Interviewer: The only cysteine in our target, the addiction module toxin RelE from Methanosphaera, lies on a strand within the binding site. What surrounds it?

The target sequence is: MTYEVTMEKDLDKKLEEIQSVNFKEYTLFTKKVEQIQNYAPIMKNHRIHFNTFEKPLQDFKWVEVNDKILVFKLDTIKQEIHLCEYLPQEEVFE

The starting nanobody is: DVQLVESGGGLVQPGGSLRLSCAASESYFSHRSSAWYRQGPGEQRELVAVILPNGFALYADSVKGRFTISRDNAKNMVYLLMSNLRPEDTAVYYCNRYRSDPWGQGTQVTVSS

The two are predicted to dock like this:
């Protein structure tokens, strides 16, 4: 069962710009989203975990892609993935 | 060495509002994620909200819809607007860059009748 993907409007706008300027980065981003969609339904059964923000924000997750991070929220009940932001890791954690 | 000064706390009744401010020396908050934490009596410090450099905010479910984190880079300030306050929001509130070690004194928020 494939999770439905939604995203913040500002992120959608950012991705349109990336698509026009750096198609390779855009392609790797979309492949990462597909990987998240494939892992979400099976991750508990295989002890697969995404990086999370610490409690009590653990519903927000992140993964590395293109030397940046993709921040997203995963809803296992509604089977939804909401993409929140895509930015350099140092802007979040440094 | 950076100095962090939290302010704006106080005693309020349930349902009330407060605006917390966080001042830092120099350009401490520019181009970084900032956060508010809180620590209740006998509890560990817990994360309340994070604001990313682009302005996207993450909130704990317990405060979502009631609290708003914001920042003013020109003034090197971070804020937490708290509304519809509840007794369980009683804590000392601290600001910092996300996951950074130096801590200020915090500002006490007490929500009680």
């Amino acid at each position: 069962m494939t999770y439905e993907v939604t995203m913040e409007k500002d992120l959608d706008k950012k991705l349109e710009e990336i698509q026009s300027v750096n198609f390779k980065e855009y392609t790797l981003f979309t492949k990462k989203v597909e990987q998240i969609q494939n892992y979400a339904p099976i991750m508990k059964n295989h002890r697969i975990h995404f990086n999370t923000f610490e409690k009590p924000l653990q519903d927000f997750k992140w993964v590395e892609v293109n030397d940046k991070i993709l921040v997203f929220k995963l809803d296992t009940i509604k089977q939804e993935i909401h993409l929140c932001e895509y930015l350099p890791q140092e802007e979040v954690f440094e | 060495d950076v100095q962090l000064v939290e302010s704006g706390g106080g005693l309020v009744q349930p349902g009330g509002s407060l605006r917390l401010s966080c001042a830092a020396s120099e350009s401490y908050f520019s181009h970084r994620s900032s956060a508010w934490y809180r620590q209740g009596p006998g509890e560990q410090r817990e994360l309340v909200a994070v604001i990313l450099p682009n302005g996207f905010a993450l909130y704990a479910d317990s405060v979502k819809g009631r609290f708003t984190i914001s920042r003013d880079n020109a003034k090197n300030m971070v804020y937490l607007l708290m509304s519809n306050l509840r007794p369980e929001d009683t804590a000392v509130y601290y600001c910092n860059r996300y996951r950074s070690d130096p801590w200020g004194q915090g500002t006490q928020v007490t929500v009680s009748s």

Designer: That is the target's C84. The site mixes hydrophobic residues, such as F53, L57, F60 and V92, with glutamates, including E54, E85 and E91. Every structure and outcome here is computed, and none comes from a binding measurement. Numbering runs sequentially along each chain, without an antibody scheme.

Interviewer: The first trial is Y98F, in the nanobody's CDR3. What happens?

Designer: Predicted affinity is essentially unchanged, so the start remains the working design. Both rings rest against the target's F53, E54, V92 and F93. Phenylalanine gives up the hydrogen bond to E54, which suggests the hydroxyl contributes little.

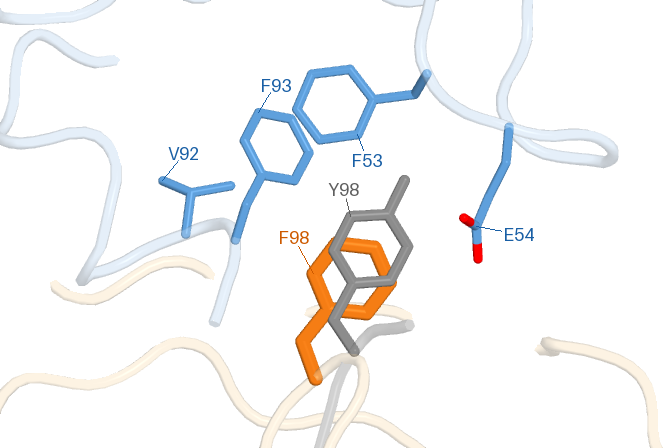
Y98F beside the target's F53, E54, V92 and F93, with the old side chain gray, the new one orange and target residues blue. Each close-up shows one of several predicted models, with close polar atoms joined by dashes; the text goes by what most predictions agree on, which may be fewer bonds.

Interviewer: And Y98N?

Designer: That variant is less likely to bind, by the model, and is dropped. It has no reliable pose to inspect, but a small amide probably cannot cover the surface that the ring does.

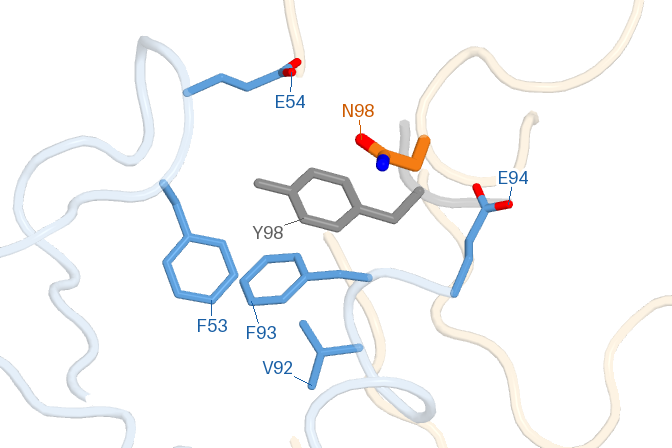
Y98N with the target's F53, E54, V92 and F93.

Interviewer: What about F56W, in CDR2?

Designer: Predicted affinity falls, so F56 stays. Its ring lies against the target's E8 and C84. Tryptophan may be too bulky there, though its placement is too uncertain to tell.

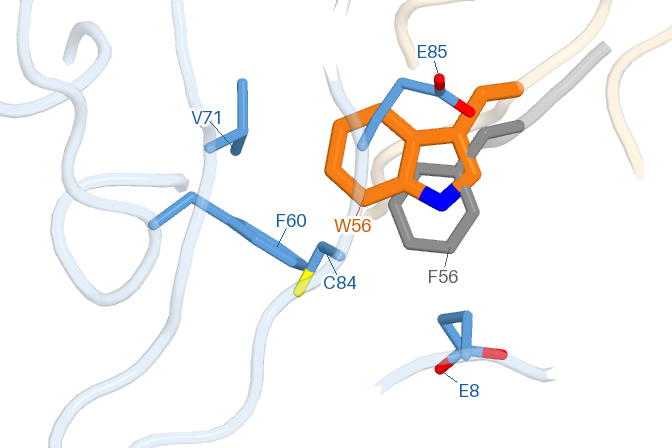
F56W near the target's E8, F60 and C84.

Interviewer: How does L58M, also in CDR2, compare?

Designer: It is predicted to boost binding and enters the working design. Leucine contacts the target's F53 and F60, while methionine reaches L57 as well. A longer, flexible chain seems to fit this hydrophobic patch better. The nanobody's framework L47 also trades contact with the target's E54 for P56.

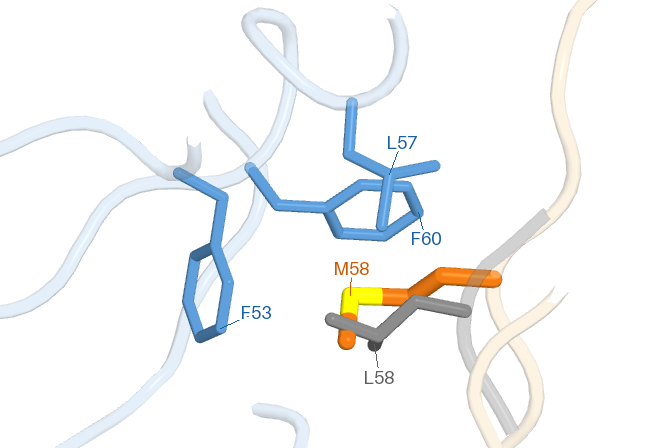
L58M among the target's F53, L57 and F60.

Interviewer: Next, H31D, F56S, M58F and Y59F come together.

Designer: The combination is far inferior by the score and is discarded. The nanobody's H31 and Y59 only graze the target in the working design, whereas F56 and M58 pack into the site, both touching the target's F60. Disturbing that pair is a plausible cause, but four substitutions and no dependable pose leave the blame unassigned.

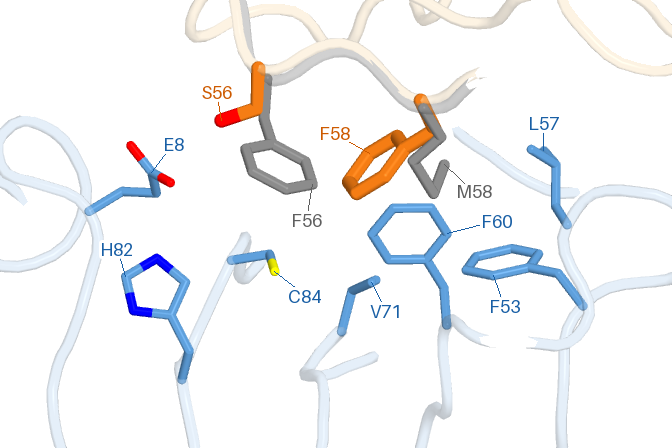
M58F and F56S with the target's E8, F53, L57, F60 and C84.

Interviewer: What does S33A do in CDR1?

Designer: Predicted affinity rises, and A33 is carried forward. The backbone-to-backbone hydrogen bond with the target's E91 survives, while serine's additional bond to that backbone and its packing on V92 disappear. Those losses don't explain the gain, though the hydroxyl appears dispensable.

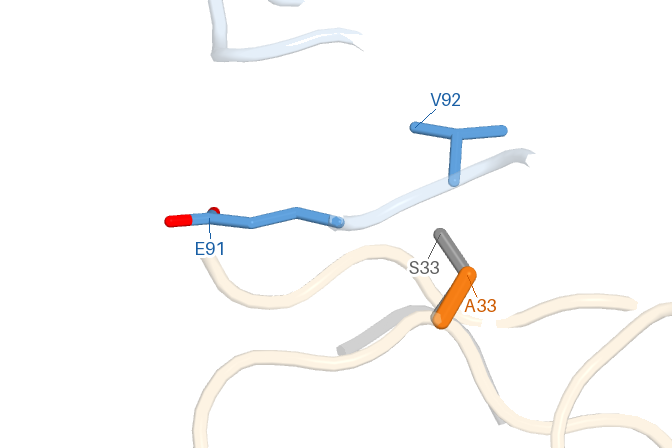
S33A beside the target's E91 and V92.

Interviewer: And S100W, in CDR3?

Designer: It is predicted to diminish binding, so serine stays. A hydrogen bond to the target's terminal E94 gives way to ring packing, probably a poor exchange beside a charged residue. Elsewhere, the nanobody's A33 picks up the target's V92 and its L47 loses P56.

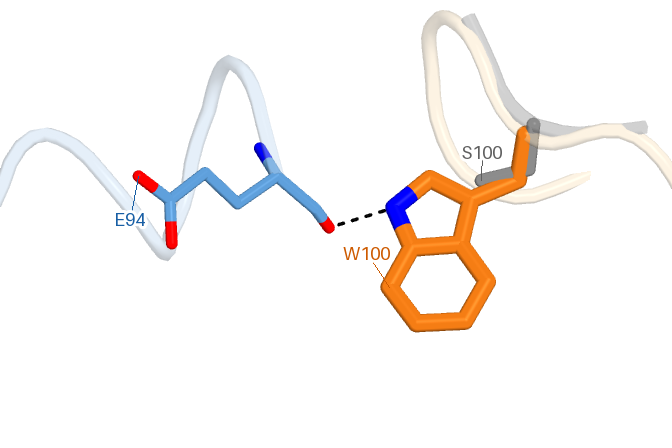
S100W next to the target's E94.

Interviewer: Back in CDR2, how does N54S fare?

Designer: This design is more likely to bind, by the model, and becomes the working design. Serine keeps the hydrogen bond to the target's E85 without asparagine's packing, and the nanobody's L52 gains contact with the target's V92. Perhaps the smaller donor lets the loop settle better.

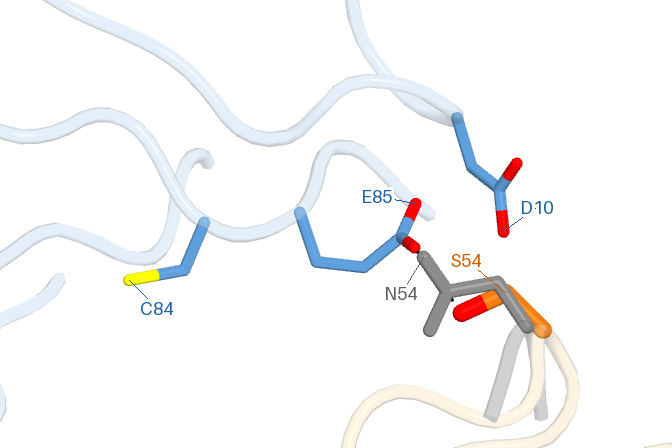
N54S with the target's D10, C84 and E85.

Interviewer: What is the result for Y98T?

Designer: Predicted affinity is much lower, and tyrosine is retained. Threonine bonds to the backbone of the target's V92 but loses the packing on F53, E54, V92 and F93, along with the bond to E54. Taken with phenylalanine and asparagine, this points to the aromatic ring as what matters.

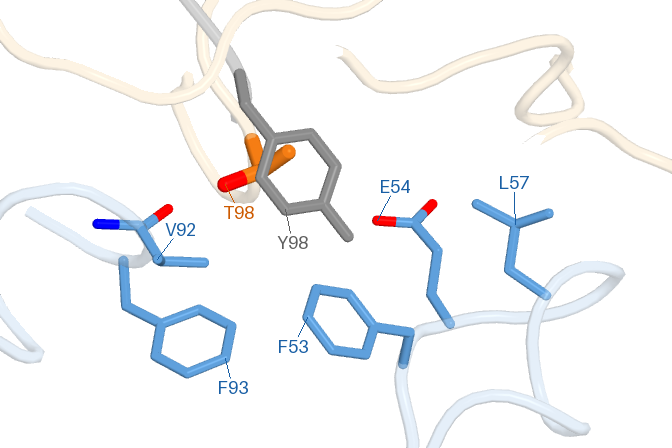
Y98T among the target's F53, E54, V92 and F93.

Interviewer: And its neighbor, with R99S?

Designer: The two designs are about level by the score, so R99 stays. Arginine forms a salt bridge with the target's E54 and leans on F93, while serine merely brushes E54. Other contacts shift, including a new bond from the nanobody's Y98 to the E54 backbone. That may compensate, or the salt bridge may simply be worth little.

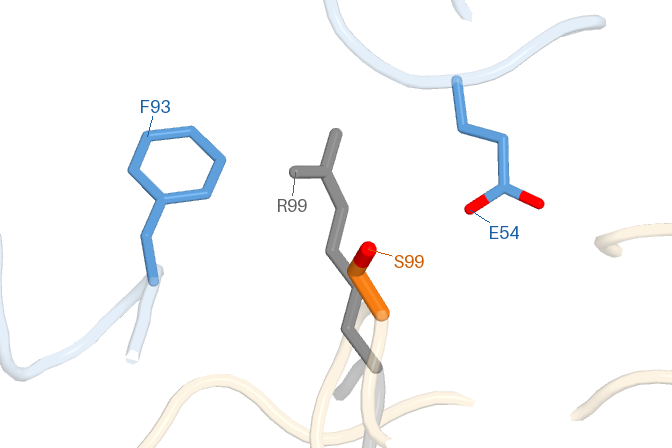
R99S beside the target's E54 and F93.

Interviewer: What about L52D, S54Q, Y59S and R99L at once?

Designer: Predicted affinity falls sharply, and none is kept. The model cannot place this variant with confidence. In the working design, L52 packs on the target's E85 and V92, S54 bonds to E85, and R99 pairs with E54. An aspartate at 52 could both lose packing and repel E85, but this trial doesn't isolate it.

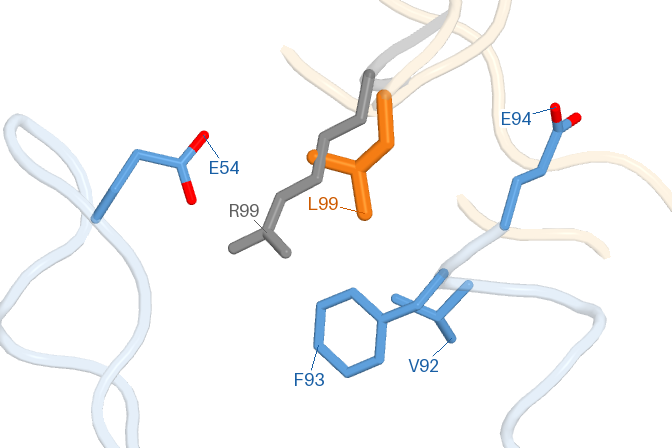
R99L, with the variant laid onto the earlier design's pose, near the target's E54, V92, F93 and E94.

Interviewer: How does M58I turn out?

Designer: It is much less likely to bind, by the model, so methionine remains. Isoleucine holds the target's L57 and F60 but misses F53, and the nanobody's L47 loses the target's P56. Shape seems to count here, since neither leucine nor isoleucine spans all three residues as methionine does.

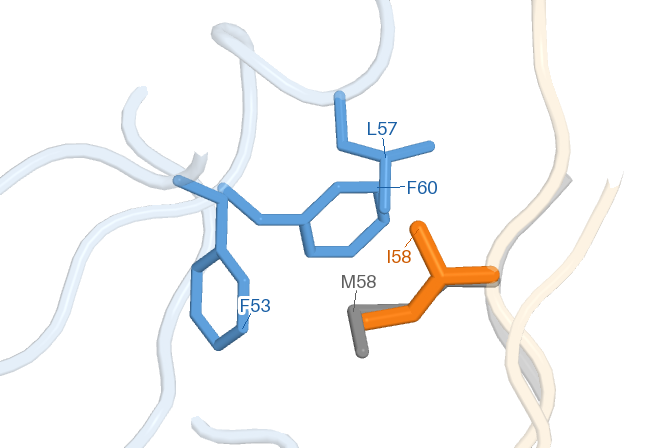
M58I with the target's F53, L57 and F60.

Interviewer: And F56K?

Designer: It is predicted to diminish binding greatly and is set aside. Lysine makes a salt bridge with the target's D10 but abandons the ring's packing on E8, F60 and C84. The nanobody's L52 also slips off the target's V92. Even on this acidic surface, a charge pair apparently cannot replace a well-fitted ring.

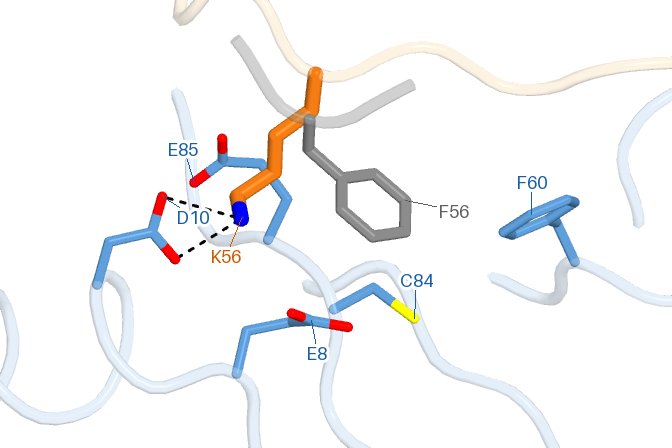
F56K near the target's E8, D10, F60 and C84.

Interviewer: What comes of L52F alone?

Designer: Predicted affinity holds about steady, and the working design keeps leucine. Phenylalanine adds the target's V71 and L87 to the existing contacts with E85 and V92. There seems to be room for a ring, but more contact brings no clear benefit.

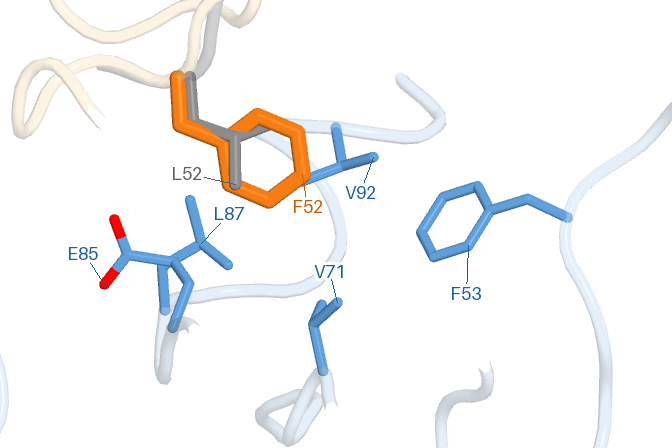
L52F among the target's V71, E85, L87 and V92.

Interviewer: And L52F together with S54M, Y59K and Y98F?

Designer: That set is inferior by the score and is not adopted. The nanobody's M54 loses the hydrogen bond to the target's E85, and K59, like the tyrosine before it, only skims L57. F52 now packs on just L87 and V92, and F98 on just E54. The lost bond is one suspect, but both rings also contact less than they do as single substitutions, so the cause may be shared.

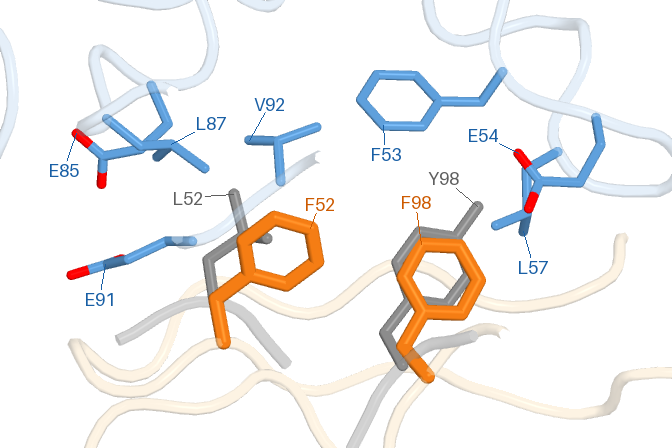
Y98F and L52F with the target's F53, E54, L87 and V92.

Interviewer: What about H31G, L52F, P53V and F56Y?

Designer: Predicted affinity is higher, and all four join the working design. The nanobody's F52 covers the target's V71, E85, L87 and V92, and Y56 adds E85 to the ring's contacts with E8, F60 and C84. V53 gives up packing on L87 but makes a backbone hydrogen bond to E91, plausibly using the amide hydrogen that proline lacks. G31 touches the target only lightly, and Y98 loses F93. L52F alone makes little difference, so the gain presumably involves the others, though none can be singled out.

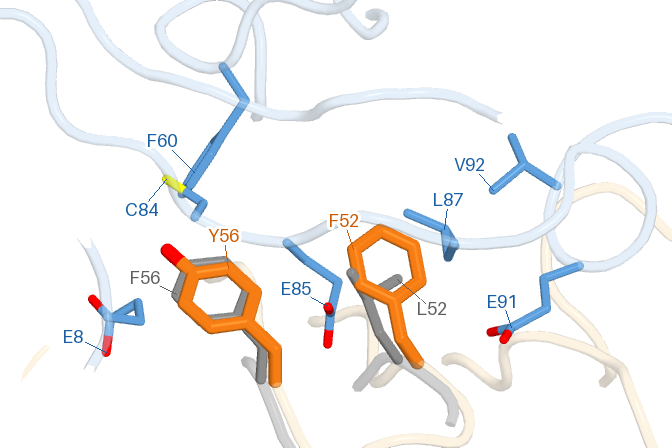
L52F and F56Y with the target's E8, F60, C84, E85, L87 and V92.

Interviewer: Which design is best overall?

Designer: This last one, which is far superior to the start by the score and has a confidently modelled interface. It carries H31G, S33A, L52F, P53V, N54S, F56Y and L58M.

Its sequence is: DVQLVESGGGLVQPGGSLRLSCAASESYFSGRASAWYRQGPGEQRELVAVIFVSGYAMYADSVKGRFTISRDNAKNMVYLLMSNLRPEDTAVYYCNRYRSDPWGQGTQVTVSS

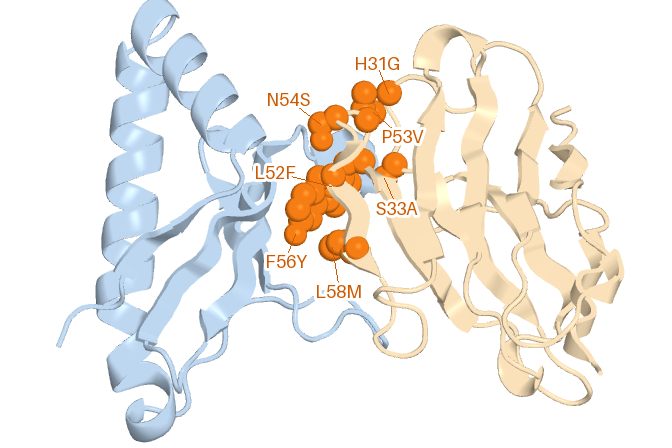
The whole final complex, with the target pale blue, the nanobody pale orange and side chains that differ from the start as orange spheres.

Interviewer: So what does this target want from a binder?

Designer: The predictions favor well-fitted packing at three nanobody positions. Position 98 wants tyrosine or phenylalanine against the target's F53, E54 and V92. Position 56 wants a single aromatic ring over E8, F60 and C84. Position 58 does best with methionine spanning F53, L57 and F60.

Around these, they favor leucine or phenylalanine at 52, a small hydrogen-bond donor at 54 facing the target's E85, and alanine at 33, with its backbone paired to E91. The salt bridge from 99 appears optional.

They disfavor small polar residues at 98, lysine at 56, isoleucine at 58, and tryptophan at 56 or 100. Acidic as the site is, the model argues against trading its packing for a new salt bridge or hydrogen bond.